# A helical minibinder against a halobacterial winged helix-turn-helix protein

One glutamate stood apart in the binding site of this winged helix-turn-helix protein from Halobacteria. It was the site's only strand residue, a negative charge near the end of a helix with a largely nonpolar face.

Target sequence: MSSGPRPVSLTLTAQDRSDLEAVTRRATSSQRDGFRARIVLLAAEGYNNTEIATELSCTRKTVRKWRGRFAETGRAGLADAARPGCPPTYDDSVRALITAIACELPSKRNLPLSRLSITDVHMVAVTEIDHCPSPSTIAAWLKQAAIKPWTCTSWKRPRDPEFAQKAAPVLDLYNGTWNDKDLTERDVIICADEKTAIKARARHRSPPGPGTSMRVEHEYERHGGCTYQAALNASTGEVYGRCVTRNTRANFERLVEEVMSHPICSAADRVFWILDNGSAHHPNTFTWWLKKQYDNVEVLHLPKGGSWLNQIELYFAVLTRKALTGGSFASVVELMHQIAGFEVLWNAVPEPFEWTYTTKDLEKLLERHPTIE

Starting binder: MSKAFSLEELKEDADQIREWKRTNPNMTEKRKKMLFKLFKAMWRAIKSGDEDDFEEFKEMLEKFLKS

In silico complex, binder last:
């Protein structure tokens, strides 16, 4: 520590400390709010202005400003203006949508739009997401996970104790290796899953209910739903899908038969199937069936909490944004027809997703987020 | 909603685009703009199912393949 004179110490109430710590942990806190909270927390631990300025890469004048404002008026002194007290919470679907928008880099993928900047991604996202993340949040998400794992400040160590061991071979495949040997053009990677509970609904208006201070923005009629079972060839970007009314193993087996009948798969030296542990492809019986049917198949089951490793989820995010969001469907048949048409459009000029995340990146992530036991 | 085309016909059209791209891997900016307009027309035809939209798409596809 510096030997300089100590400034007047701050005393925090238990509530103030808890609130300030929460601000620093939330992914949705502005950088400004998090920065000011960190100044006050360090000051309460007895660090002088020089030590705090060095730690936070700012000036001593800035440290004195916020330290003094808190000493004078408490947490209210850290506010510039009346801010909303609670930043929005973002779920994995918002992050997936942001990534899908960014993965539409048309110039790189021979699509008609030029490369999207962070500003362009934000401008599109503002039109599609209530309470859209800031451009800096989007940039952080895309840098941290460029077709990459979804994480937030509240990320917890995956509950699967074999997460790294199950994730590593999947990441190696995406980066072109298997058992430390390079893949060849005769090796195929298939990412498959289901998108369930896709509702065929028509929008309608309804009056506010008694005792309700806030009207639900949309109310709709349910006309049934479907499941879309789909497989992505990770090397070509081509998608093979089936809309079904029931998510059954028999229906998923039909998808597999369709995929494996294509010449690229039937003539392949190896076809790697990347799957989660869903009921239609449960590891104990489905893996055995698949290997019995085909002598050139390897099956990789994703770890629990590892759905972000499945590239088909990126396709589902694009499908949702382009074909499903804001749609009104009078019947399940209408819904299925639009999904099938989108698949045809996608396959007219298929492009693989650009995957750059490696096992080394995963090791770094896990080192930064130690077990919270 | 009545459809002006079958999904099988649409797949045949998509296959022509894919084959064209396979034989023309390097696109000029002019060709990229044409492809973008073609995809917008294709998507409009899929969503509407309207004969006029499908014919517009087919006309654009023919011009695209010849260029």

Nothing was measured in a laboratory: every structure was predicted, and every outcome was judged from the computed interface.

The binder initially laid two helices against the target stretch from His337 to Val349. Its first helix supplied Leu7, Leu10, Lys11, Ala14, Ile17 and Lys21 for packing, while Arg18 paired with that glutamate, target Glu238. Its second supplied Leu35, Phe39, Met42, Trp43 and Ile46. Each candidate was compared with the parent sequence, the best design up to that point.

## 1. Positions 7 and 40

The first candidate changed leucine 7 to isoleucine and lysine 40 to glutamine, and it ranked better. Leu7, in the first helix, had touched target His337 and Ala340, whereas Ile7 reached only Ala340. Position 40 made no lasting contact in either form, and binder Leu35 left target Val349. These contacts did not explain the gain. Both edits were carried forward.

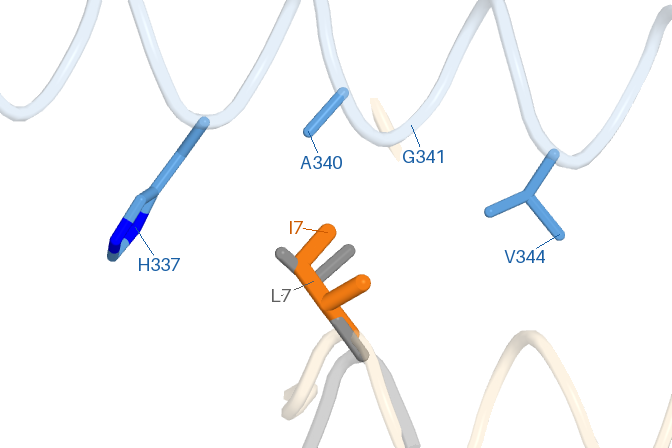
Leucine 7 to isoleucine, with the old side chain gray, the new one orange, and target His337, Ala340, Gly341 and Val344 blue. Dashes in these pictures mark polar contacts in a single prediction; the discussion ignores those that don't recur across predictions.

## 2. Positions 5, 10 and 18

With phenylalanine 5 to leucine, leucine 10 to glutamine and arginine 18 to tryptophan, predicted affinity fell steeply. Binder Phe5 had rested on target His337, Leu10 had grazed Gly341 and Val344, and Arg18 had bonded to Glu238 and the Asn347 backbone. The candidate could not be placed reliably, and no single edit could be blamed.

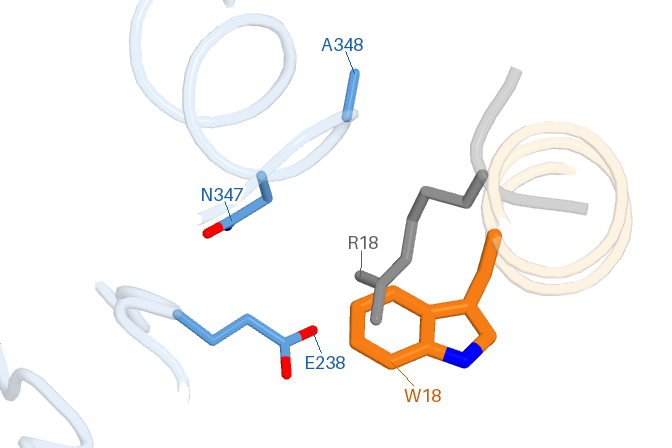
Arginine 18 to tryptophan, overlaid on the parent pose beside target Glu238, Asn347 and Ala348.

## 3. Position 47

Lysine 47 to asparagine, in the second helix, ranked worse. The lysine had only brushed target Gln338. Asparagine formed a hydrogen bond to it, but binder Trp43 lost its packing on the same residue. The new bond apparently did not repay what was given up, and the edit was set aside.

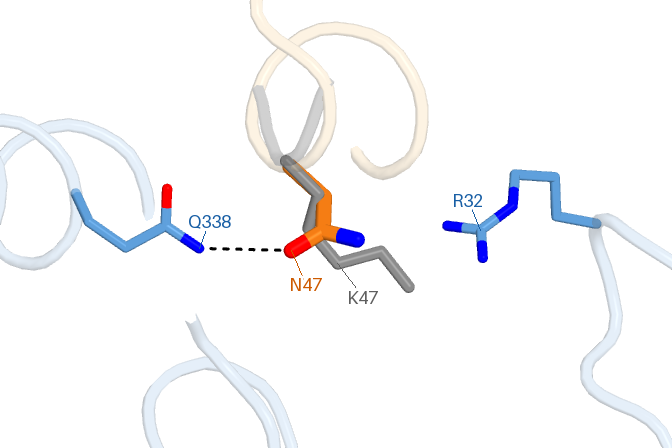
Lysine 47 to asparagine near target Arg32 and Gln338, with the old binder overlaid on the new pose.

## 4. Position 39

Changing phenylalanine 39 to leucine brought a large fall in predicted affinity. From the second helix, the ring had spanned target Pro112, Leu345, Ala348 and Val349; with leucine, no dependable complex emerged. Since both side chains are nonpolar, the flat shape or reach of a ring probably mattered here.

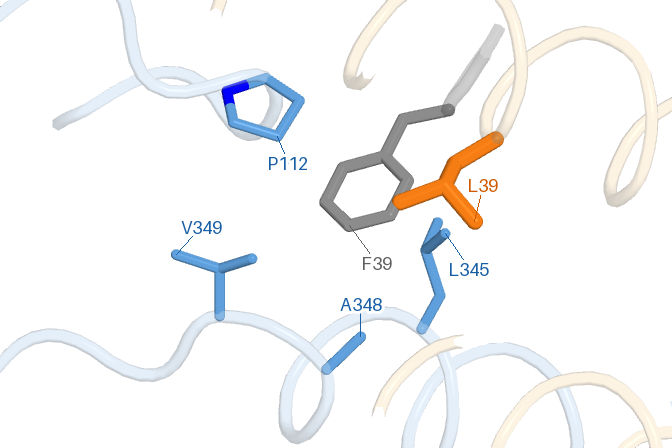
Phenylalanine 39 to leucine, overlaid on the parent pose among target Pro112, Leu345, Ala348 and Val349.

## 5. Position 18

The edit of arginine 18 to glutamine ranked far worse. Arginine had formed a salt bridge with target Glu238, hydrogen-bonded to the Asn347 backbone and leaned on Ala348. Glutamine left the binder's placement uncertain. Shorter, neutral and still polar, it may have surrendered those bonds without offering nonpolar packing in return.

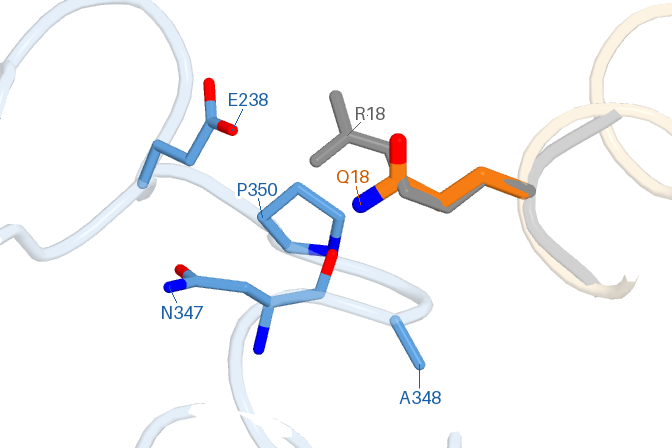
Arginine 18 to glutamine, overlaid on the parent pose beside target Glu238, Asn347, Ala348 and Pro350.

## 6. Position 17

After the edit of isoleucine 17 to valine, predicted affinity fell sharply. Ile17, in the first helix, had made only glancing contact with target Ala348 and Val349. Valine, one carbon smaller, kept neither; the binder shifted, and its Phe36 came away from target Pro112. Even that light contact may have helped to seat the binder.

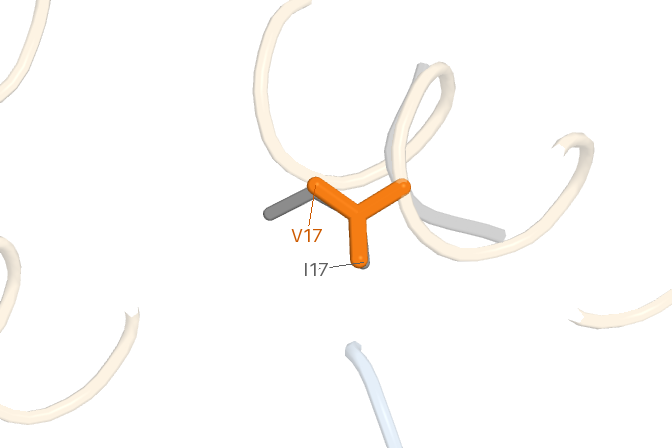
Isoleucine 17 to valine, with the old binder overlaid on the new pose and no target residue near enough to draw.

## 7. Positions 4, 39 and 47

This candidate combined alanine 4 to leucine, phenylalanine 39 to histidine and lysine 47 to asparagine. It ranked better and became the parent sequence. In the binder's opening loop, Leu4 reached target His337, where alanine had made no steady contact. His39 gave up target Pro112 and Ala348 but kept a ring against Leu345 and Val349, adding a hydrogen bond to the Leu345 backbone that phenylalanine could not make. Asn47 again bonded to target Gln338.

The binder shifted, so that Phe5 gained target Gly341 and a backbone hydrogen bond to His337, and Leu35 regained Val349. Binder Phe36 and Trp43 lost target Pro112 and Gln338, respectively. Credit could not be assigned to one edit, although Asn47 alone had been unfavorable.

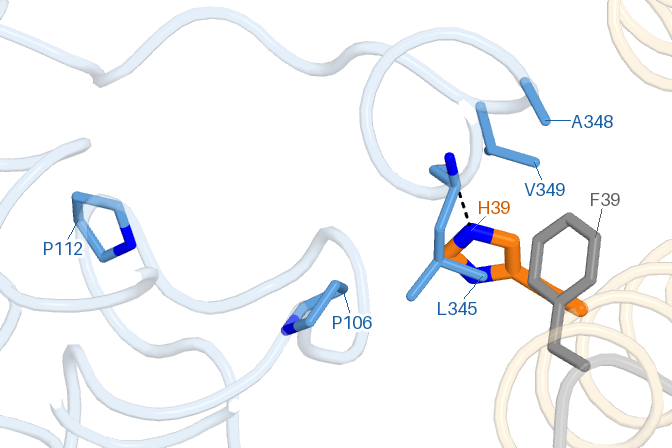
Phenylalanine 39 to histidine among target Pro106, Pro112, Leu345, Ala348 and Val349.

## 8. Positions 5 and 42

Phenylalanine 5 to glycine, together with methionine 42 to histidine, ranked far worse. Phe5 had covered target His337 and Gly341, and Met42 had lain on Val344, Leu345 and Ala348. No trustworthy arrangement remained. Removing the loop's ring, or setting a polar ring against three nonpolar residues, could each have contributed.

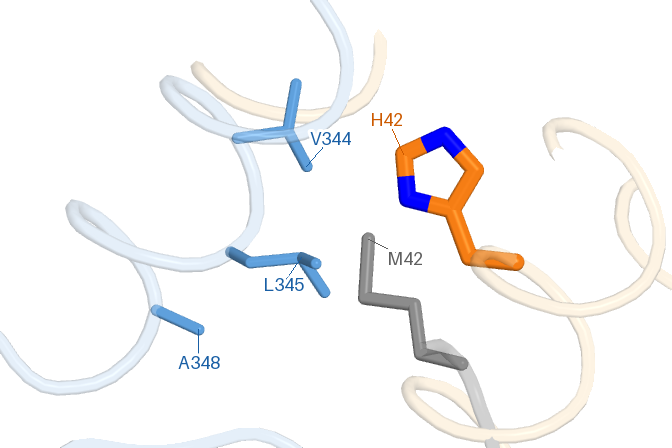
Methionine 42 to histidine beside target Val344, Leu345 and Ala348.

## 9. Position 7

Returning isoleucine 7 to leucine left predicted affinity essentially unchanged. Both isomers touched target His337 and Ala340, though the pose moved. In this background the position seemed indifferent to where the side chain branched, and the parent sequence kept isoleucine.

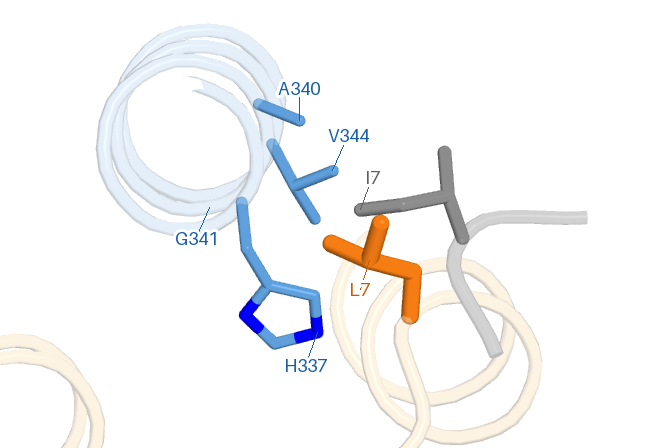
Isoleucine 7 to leucine beside target His337, Ala340, Gly341 and Val344.

## 10. Positions 18 and 46

A candidate pairing arginine 18 to leucine with isoleucine 46 to valine ranked about level with the parent sequence. Leu18 lacked the bonds to target Glu238 and Asn347 and packed against Ala348 instead. Val46 kept target Gly341, lost Leu345 and made a backbone hydrogen bond to Gln338, while binder Met42 lost Val344. The salt bridge was thus dispensable in this combination, perhaps because the new contacts compensated. Neither edit was retained.

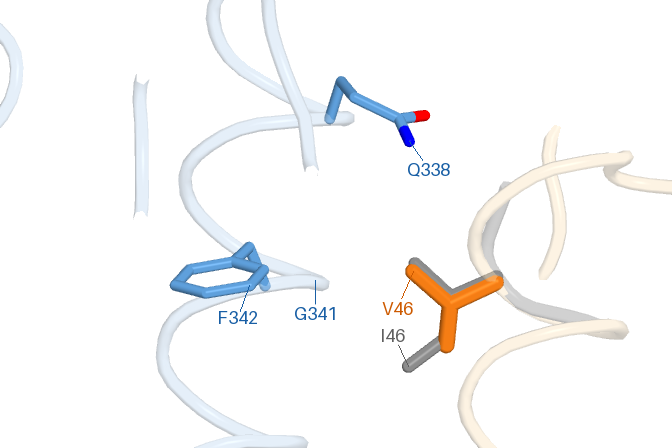
Isoleucine 46 to valine near target Gln338, Gly341 and Phe342, with the old binder overlaid on the new pose.

## 11. Positions 10, 14 and 21

Three edits in the first helix, leucine 10 to alanine, alanine 14 to proline and lysine 21 to asparagine, lowered predicted affinity greatly. The original residues had met target Val344, Ala348 and Val349, respectively; their replacements gave no convincing complex. Proline, which lacks the backbone hydrogen a helix needs, was a plausible cause, but so were the two shortened side chains.

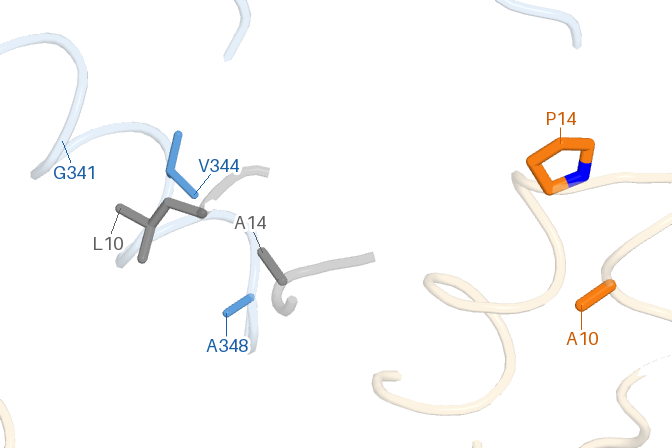
Alanine 14 to proline and leucine 10 to alanine, overlaid on the parent pose near target Gly341, Val344 and Ala348.

## 12. Positions 10, 18 and 42

Leucine 10 to lysine, arginine 18 to tryptophan and methionine 42 to glutamine together ranked far worse. Binder Leu10 and Met42 had converged on target Val344 from separate helices, while Arg18 had held Glu238. The new binding mode was unresolved. Charged and polar groups probably suited the nonpolar patch poorly, though the bulky tryptophan may have shared responsibility.

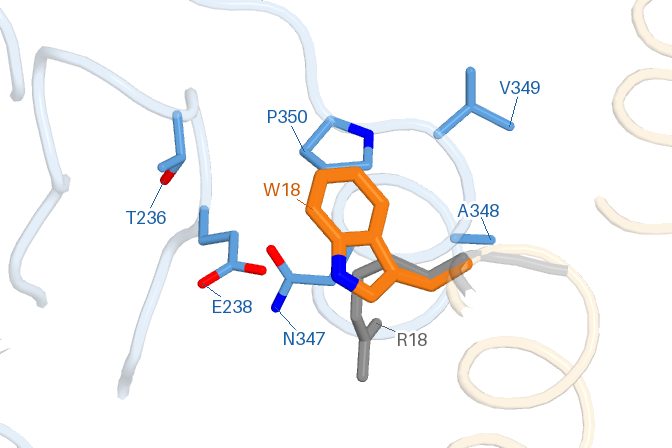
Arginine 18 to tryptophan, overlaid on the parent pose among target Thr236, Glu238, Asn347, Ala348, Val349 and Pro350.

## 13. Positions 17 and 18

When isoleucine 17 to leucine accompanied arginine 18 to isoleucine, predicted affinity fell a long way. Ile17 had rested on target Ala348, and Arg18 had engaged Glu238, Asn347 and Pro350. No reliable new contacts could be assigned. Since leucine had been tolerated at position 18 in another pairing, side-chain shape at either position may have mattered beyond the lost charge.

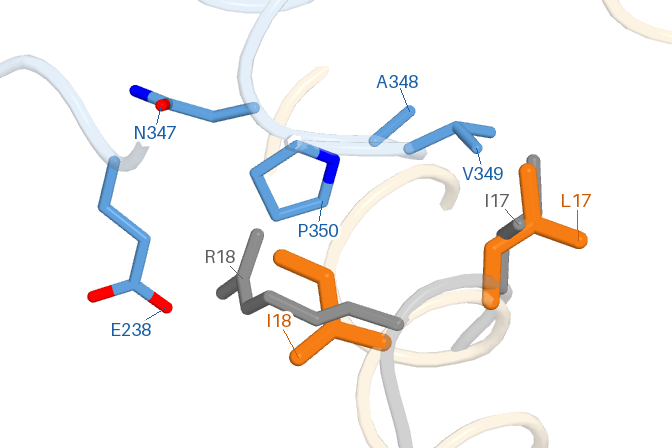
Arginine 18 to isoleucine and isoleucine 17 to leucine, overlaid on the parent pose near target Glu238, Asn347, Ala348, Val349 and Pro350.

## 14. Position 43

With tryptophan 43 to glutamate, in the second helix, predicted affinity rose. Tryptophan had lain against target Lys322 and Leu345. Glutamate preserved both contacts and added a salt bridge to the lysine, while binder Asn47 gained a hydrogen bond to the Lys322 backbone. A complementary charge appeared to serve better here than a large ring, and the edit entered the parent sequence.

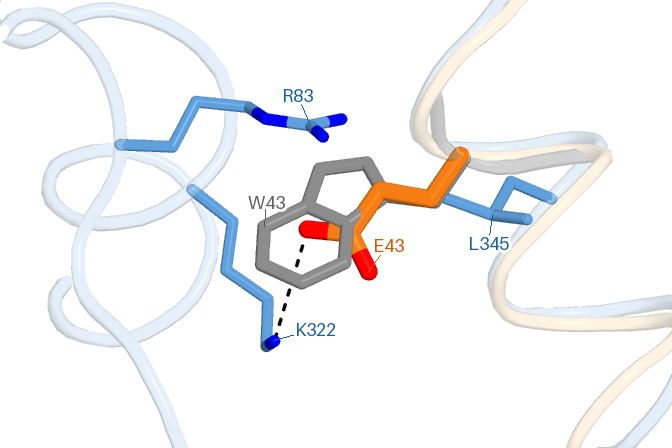
Tryptophan 43 to glutamate near target Arg83, Lys322 and Leu345, with the old binder overlaid on the new pose.

## 15. Position 47

Asparagine 47 to leucine made no appreciable difference to the ranking. Hydrogen bonds to target Gln338 and the Lys322 backbone gave way to packing on Ala323. The polar and nonpolar arrangements seemed to be of similar worth, and asparagine stayed.

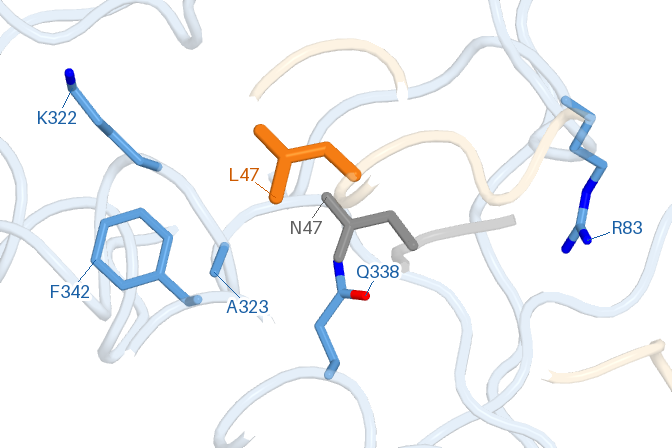
Asparagine 47 to leucine among target Arg83, Lys322, Ala323, Gln338 and Phe342.

## The resulting design and what the predictions favored

Candidate 14 was the best overall, ranking far better than the starting binder, with a confidently predicted interface. It carried alanine 4 to leucine, leucine 7 to isoleucine, phenylalanine 39 to histidine, lysine 40 to glutamine, tryptophan 43 to glutamate and lysine 47 to asparagine.

Final binder: MSKLFSIEELKEDADQIREWKRTNPNMTEKRKKMLFKLHQAMERAINSGDEDDFEEFKEMLEKFLKS

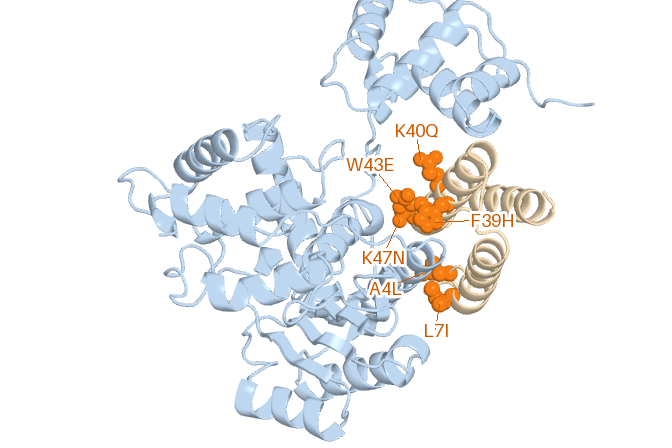
The whole final complex, with the target pale blue, the binder pale orange and side chains that differ from the start as orange spheres.

The predictions favored mostly nonpolar cover along the target helix. Binder Leu4, Phe5 and Ile7 gathered around target His337, while Leu10, Ala14, Ile17, Leu35, Met42 and Ile46 covered the face from Gly341 to Val349. Single edits favored isoleucine over valine at position 17 and a ring over leucine at position 39, where the best design used histidine.

Around this core, the predictions favored complementary charges: glutamate at binder position 43 for target Lys322, and arginine at position 18 for target Glu238, although leucine there was tolerated alongside Val46. Position 7 accepted leucine or isoleucine, and position 47 asparagine or leucine.

The clearest binder residues to avoid were Val17, Gln18 and Leu39. Polar residues at positions 10 and 42, smaller ones at 5, 10 and 21, proline at 14, leucine at 17, and tryptophan or isoleucine at 18 also accompanied large falls in predicted affinity, but only in combinations, so their individual costs remained unknown.